# Substitutions in a minibinder against LptE

The target was the LPS-assembly lipoprotein LptE from Thalassolituus.

Target sequence: MRVSLIWLAVITLSACGWHLRGITPIPDGYRILYLQGSGNTGFDQALNQQLQFNGVVITEHAVDAPAQLVVESYEIERRTLSVSTNGQVAEYELNGRLTATVSRPEDGINTEILVRSRRTLTNDVNNIVATANEERQQRSAIEKDLASKLLRRLQGISANKADGKSEPAPAPEPTQQP

Starting binder sequence: QSEYEKAENFANVLYLGIQYIEDGDYHLDSVFDVLEERSPEVDKSYEFVQKERKALKEALEKHNKPQEYFDRLEKLSQ

All structures and binding outcomes described here were predicted by computation, and none was measured.

## Round 1: D25N

Binder D25, in the loop after helix 1, formed a hydrogen bond with target Y92. The D25N substitution led to a loss of predicted affinity, and the starting design was retained. The variant could not be placed reliably on the target. Because asparagine resembles aspartate in size but is neutral, the negative charge probably mattered here.

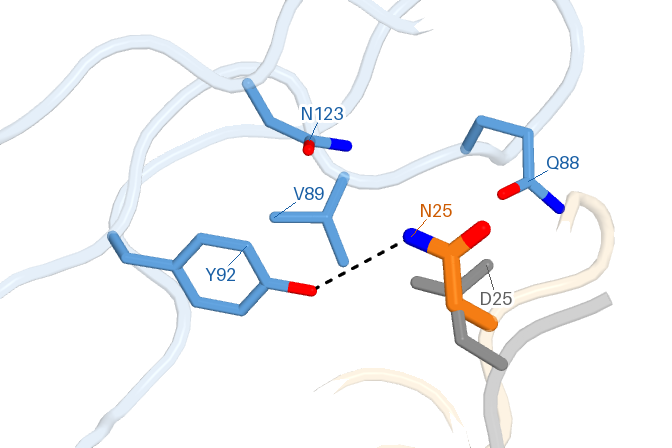
Close-up of D25N, with the old side chain in gray, the new one in orange, and target Q88, V89, Y92 and N123 in blue. Throughout, dashed lines are the polar contacts of just the one model drawn; the description keeps to bonds found in a majority of the models.

## Round 2: L16D+V34L

Binder L16 in helix 1 lay against target I128, T131 and A132, while V34 in helix 2 also touched I128. The L16D+V34L variant's predicted engagement with the target faded sharply, and no dependable bound arrangement emerged. Burying a charge against this largely nonpolar patch was a plausible cause, although the two substitutions were not separated.

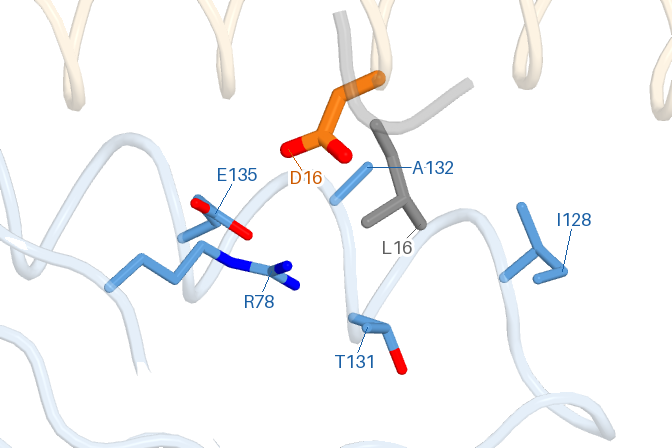
L16D, overlaid on the earlier design's pose, with target I128, T131 and A132.

## Round 3: N9H

In helix 1, binder N9 touched target V129 and hydrogen-bonded to target N133. The N9H variant was dropped, as it was predicted to bind far worse. Its position on the target was uncertain, but the bulkier ring may have been unable to reproduce the amide's hydrogen bond.

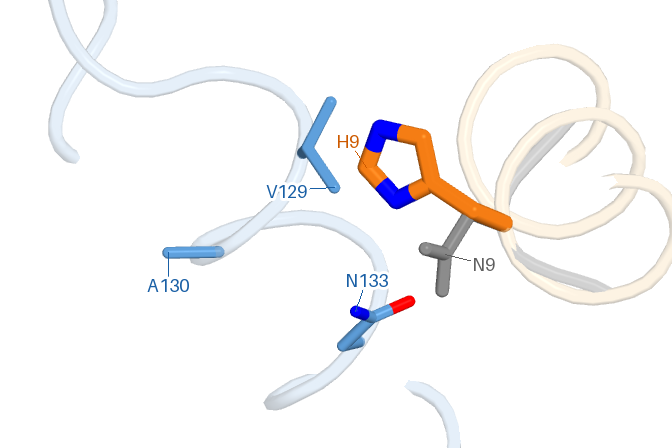
N9H, overlaid on the earlier design's pose, with target V129, A130 and N133.

## Round 4: S30K

Binder S30 in helix 2 rested against target I128. S30K gave a gain in predicted affinity, and the variant became the best design so far. K30 kept the I128 contact and also reached target V125, suggesting that lysine's long hydrocarbon stem covered nonpolar surface beyond the reach of serine.

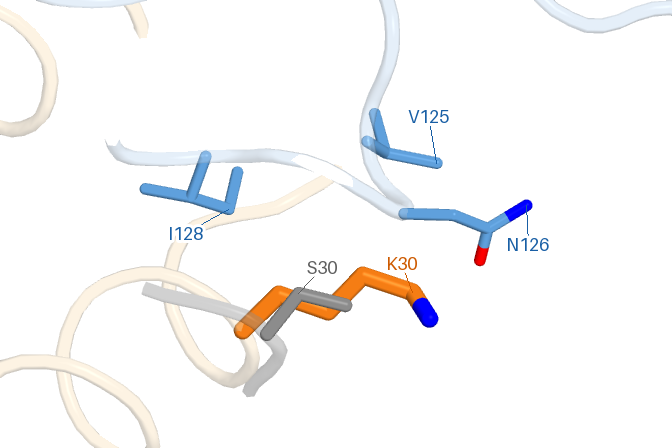
S30K beside target V125, N126 and I128.

## Round 5: R38L

Binder R38, farther along helix 2, had no consistent contact with the target. With R38L, modelled engagement strengthened, and the substitution was carried forward alongside S30K. L38 only grazed target V129, and binder K30 lost its contact with target I128. Leucine may have suited the nonpolar neighborhood better than arginine, but the contacts alone did not explain the gain.

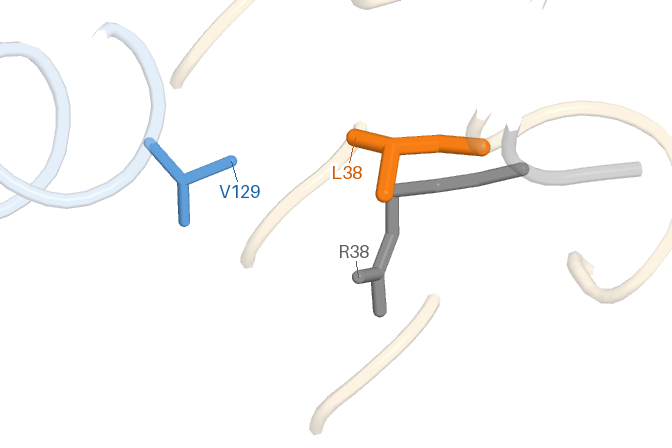
R38L beside target V129.

## Round 6: N12E+L38V

Binder N12 in helix 1 lay against target A132 and R136 and hydrogen-bonded to N133, while binder L38 brushed target V129. N12E+L38V was discarded for much weaker predicted binding. No reliable complex was obtained. The longer, charged glutamate may have fitted the asparagine's site poorly, though shortening residue 38 could also have contributed.

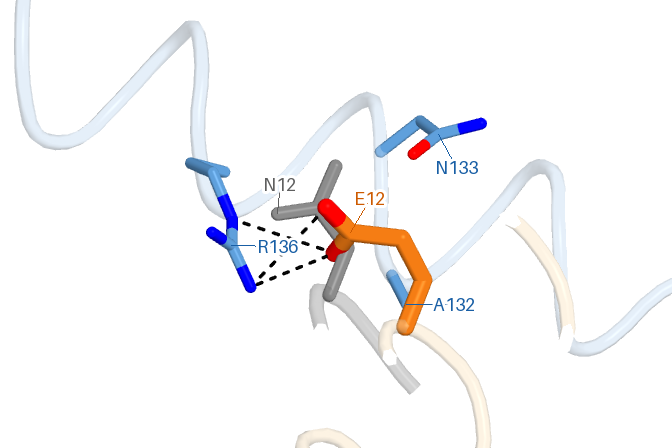
N12E with target A132, N133 and R136.

## Round 7: Y20W+D23Y

Near the end of helix 1, binder Y20 touched and hydrogen-bonded to target N123, and binder D23 formed a salt bridge with target R78. Y20W+D23Y produced a large loss of predicted affinity.

W20 lay against target N123, V125 and I128, and Y23 against R78, but neither polar interaction survived. Binder D25 exchanged its hydrogen bond to target Y92 for a salt bridge with R78 and a contact with V89. Binder L16 and Q19 lost touch with target I128 and R78, respectively. The larger rings appeared to rearrange the interface, and this round could not apportion the cost between them.

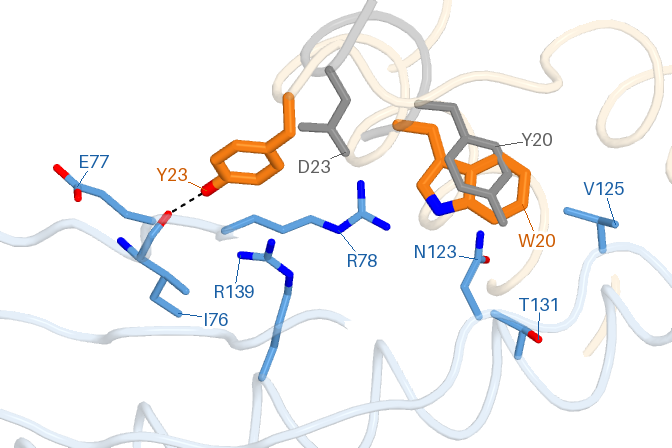
Y20W+D23Y with target residues including R78, N123 and V125.

## Round 8: D23E+V34M

In the best design so far, binder D23 paired with target R78, and binder V34 touched target I128. Engagement was predicted to fall steeply with D23E+V34M. E23 touched R78 without a salt bridge, and M34 reached target V129 as well as I128. Binder K30 regained contact with I128, whereas binder Q19 lost R78. The added nonpolar contacts brought no net benefit, perhaps because one or both longer side chains crowded the interface.

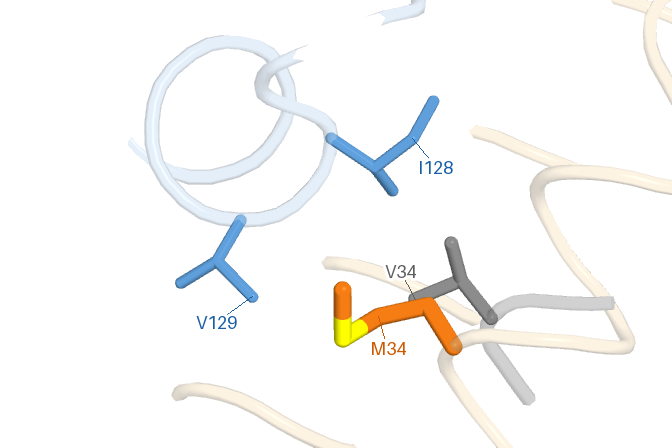
V34M with target I128 and V129.

## Round 9: Q19D+V34I

Binder Q19 in helix 1 touched target R78 and hydrogen-bonded to target R139, while binder V34 met target I128. The Q19D+V34I variant was set aside, with far poorer predicted binding and no trustworthy placement. Although its charge complemented the arginines, aspartate may have been too short to replace glutamine. This round alone could not exclude an effect of V34I.

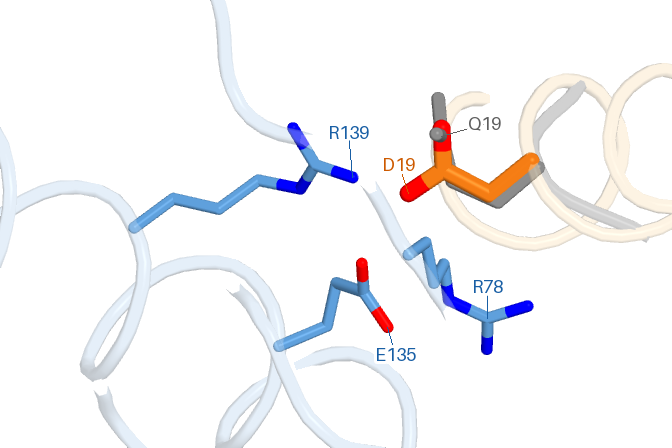
Q19D, overlaid on the earlier design's pose, with target R78, E135 and R139.

## Round 10: D23S

D23S replaced the binder aspartate that formed the salt bridge with target R78. Predicted affinity stayed about level, and the substitution was not adopted in this round. S23 hydrogen-bonded to R78, and binder Q19 gained a contact with target E135. A small polar side chain therefore seemed sufficient at position 23, even without a charge.

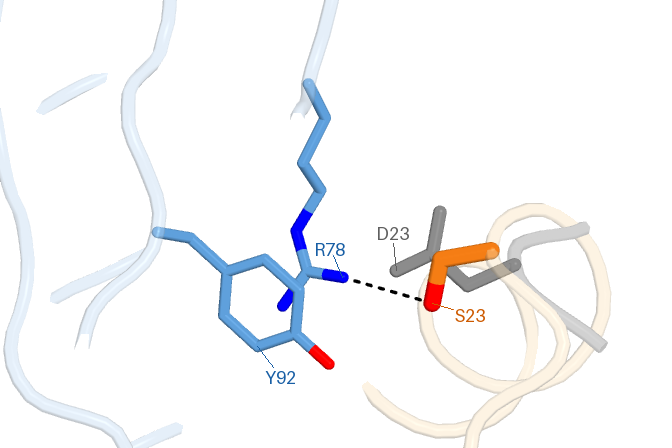
D23S with target R78 and Y92.

## Round 11: Y15D

Binder Y15 in helix 1 lay across target E135, R136 and R139 and hydrogen-bonded to R139. The Y15D variant's modelled engagement weakened. D15 scarcely reached R139, and binder D25 lost its hydrogen bond to target Y92, although binder K51 gained one to target T41. The ring had probably provided a broad surface for these long target side chains, which a short acid could not replace.

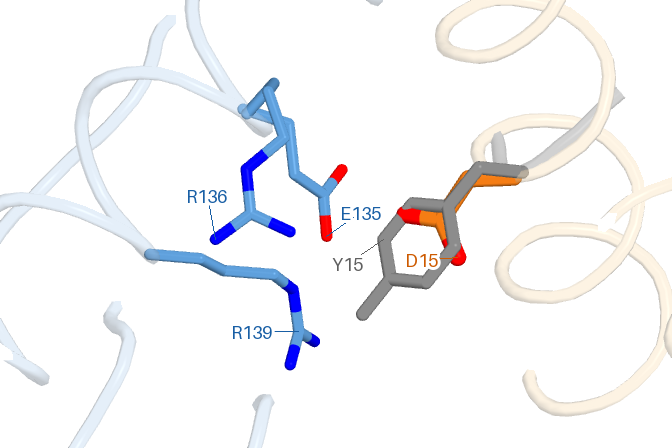
Y15D with target E135, R136 and R139.

## Round 12: Y20W

Binder Y20, which touched and hydrogen-bonded to target N123, was next substituted alone. Y20W was rejected because it was predicted to bind much worse. W20 met target I128 in place of N123. Binder L16 lost target I128 and gained E135, binder Q19 shifted from target R78 to R139, and binder Y15 lost its hydrogen bond to R139. Losing the hydroxyl and adding bulk likely disturbed the fit of helix 1, which could also account for round 7.

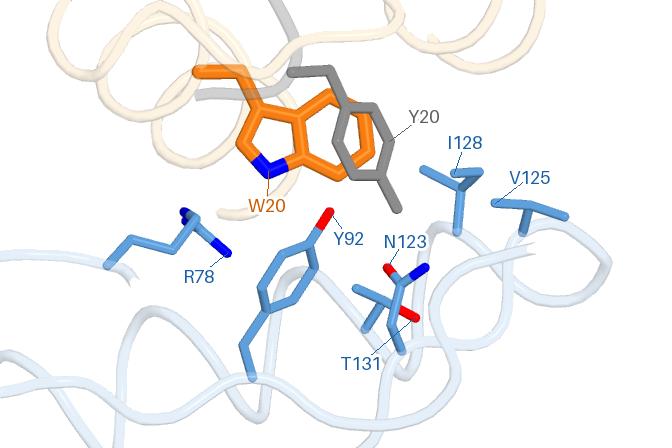
Y20W with target residues including N123, V125 and I128.

## Round 13: D23S+Y26K

Binder D23 formed the salt bridge with target R78, whereas Y26 in the binder's loop had no persistent target contact. D23S+Y26K raised predicted affinity, and both substitutions joined S30K+R38L in the best design so far. S23 again hydrogen-bonded to R78, and K26 found no lasting partner on the target. Since D23S alone had been neutral, the gain probably depended on Y26K, by itself or in combination, but the contacts offered no explanation.

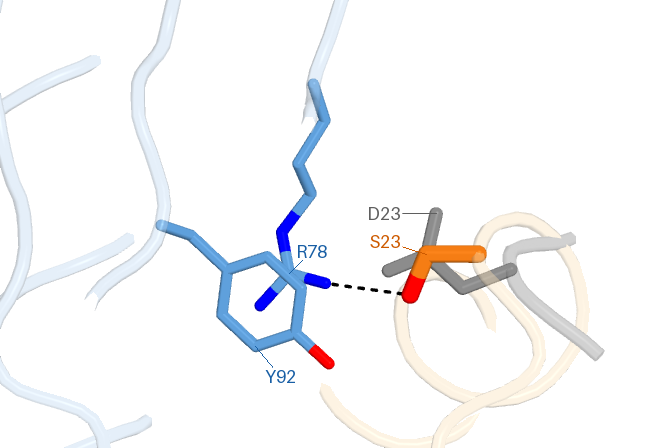
The D23S substitution of this pair, with target R78 and Y92.

## Round 14: L16R

Binder L16 still sat against target I128, T131 and A132. With L16R, predicted engagement dropped markedly, and the binder had no well-defined position on the target. As in round 2, a charged residue had replaced leucine, supporting the inference that this site favored a nonpolar side chain over a charge of either sign.

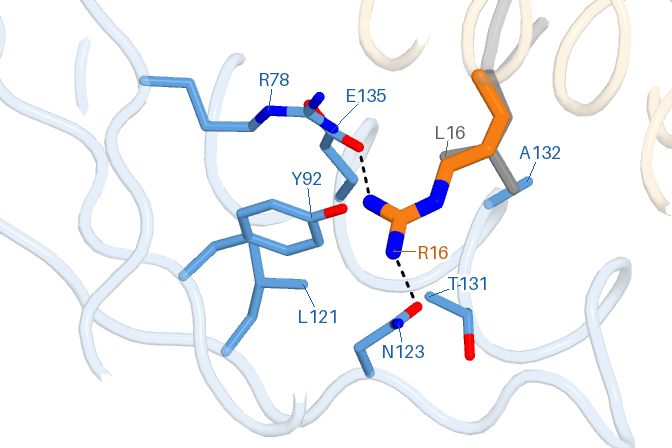
L16R with target residues including T131, A132 and E135.

## Round 15: N12H+Y20Q

Binder N12 touched target A132 and R136 and hydrogen-bonded to N133 and R136. Binder Y20 touched target N123 and I128 and hydrogen-bonded to N123. The N12H+Y20Q variant was dropped, as its computed binding was far weaker. No credible bound pose was found. Both new residues could form hydrogen bonds in principle, so altered shape or reach at either position may have been responsible.

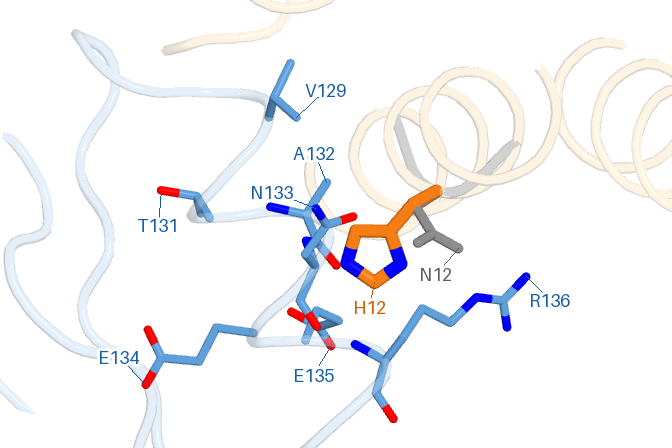
N12H, overlaid on the earlier design's pose, with target A132, N133 and R136.

## Round 16: V34I

Binder V34 contacted target I128. V34I left predicted affinity essentially unchanged, and valine was retained. I34 kept the same contact, and binder H27 gained a hydrogen bond to target Q88. The site appeared to accept either branched residue, which pointed to Q19D as the likelier cause of the loss in round 9, albeit in a different background.

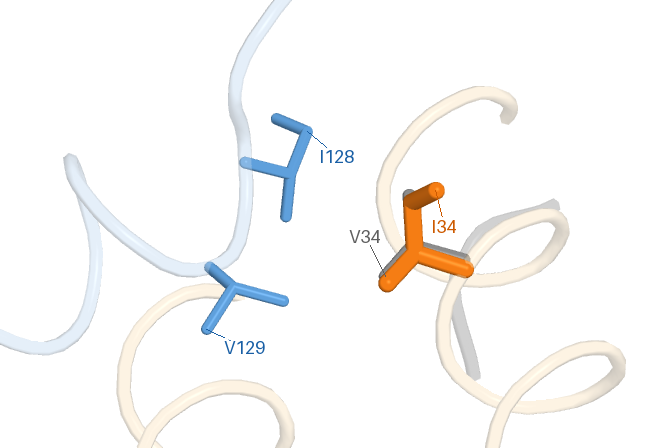
V34I with target I128 and V129.

## Round 17: E52D

Binder E52 in helix 3 formed a salt bridge with target R136. The E52D variant's engagement was predicted to remain steady, and the best design so far was unchanged. D52 preserved the salt bridge, probably because the flexible arginine could accommodate the shorter acid.

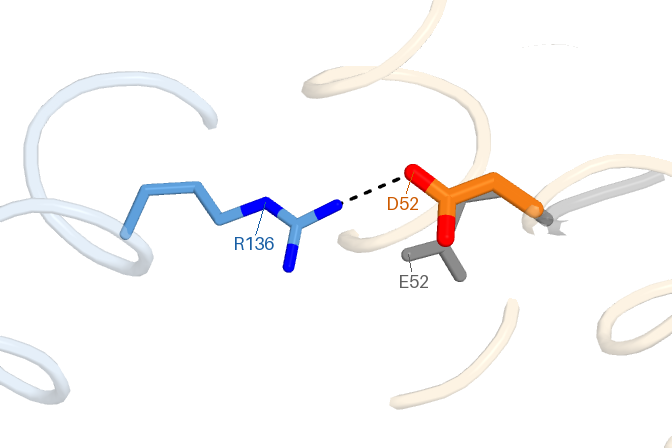
E52D with target R136.

## Round 18: N9H

N9H was repeated on the best design so far, where binder N9 still touched target V129 and hydrogen-bonded to N133. The variant was discarded for weaker predicted binding. H9 kept the V129 contact but lacked the hydrogen bond. The loss was less severe than in round 3, and both results were consistent with a useful bond to N133.

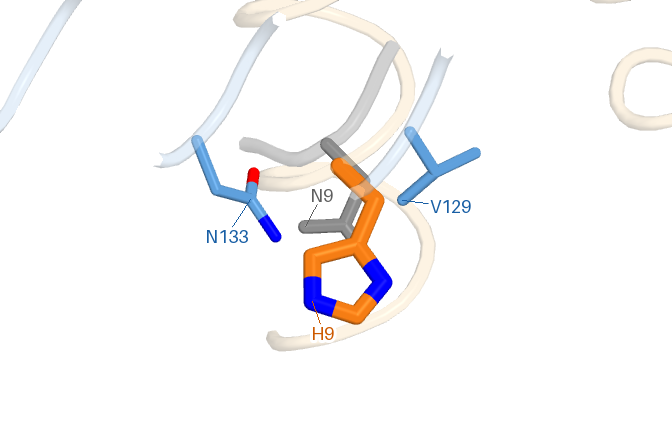
N9H with target V129 and N133.

## Final design and the target's preferences

The best design overall was that of round 13, carrying D23S+Y26K+S30K+R38L. It was predicted to bind far better than the starting design, and its interface was modelled with confidence.

Final binder sequence: QSEYEKAENFANVLYLGIQYIESGDKHLDKVFDVLEELSPEVDKSYEFVQKERKALKEALEKHNKPQEYFDRLEKLSQ

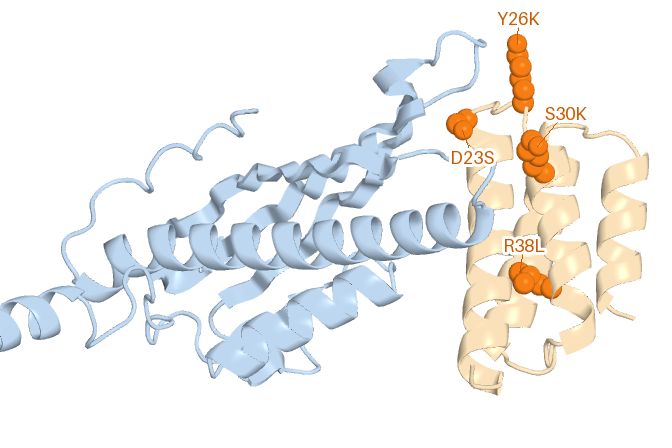
The whole final complex, with the target in pale blue, the binder in pale orange, and side chains that differ from the start as orange spheres.

The predictions favored a binder whose first helix carried most of the interface. Nonpolar binder residues V13 and L16 covered the target patch formed by I128, V129, T131 and A132, supported from helix 2 by valine or isoleucine at position 34. Around this core, the models preferred binder asparagines at 9 and 12 for target N133, binder Y15 and Q19 for target R139, and binder Y20 for target N123. The evidence for positions 12 and 19 came only from paired substitutions.

Toward the edges, the predictions favored aspartate at binder position 25 facing target Y92, aspartate or serine at 23 facing target R78, and either acid at 52 facing target R136. Binder H27 and K30 covered target V125. Leucine at binder position 38 and, alongside S23, lysine at 26 were also preferred despite little or no direct contact.

The models argued against a charge at binder position 16, histidine at 9, aspartate at 15, tryptophan at 20 and asparagine at 25. Overall, they favored preserving the nonpolar core and hydrogen bonds of helix 1 while varying the residues at the margins of the interface.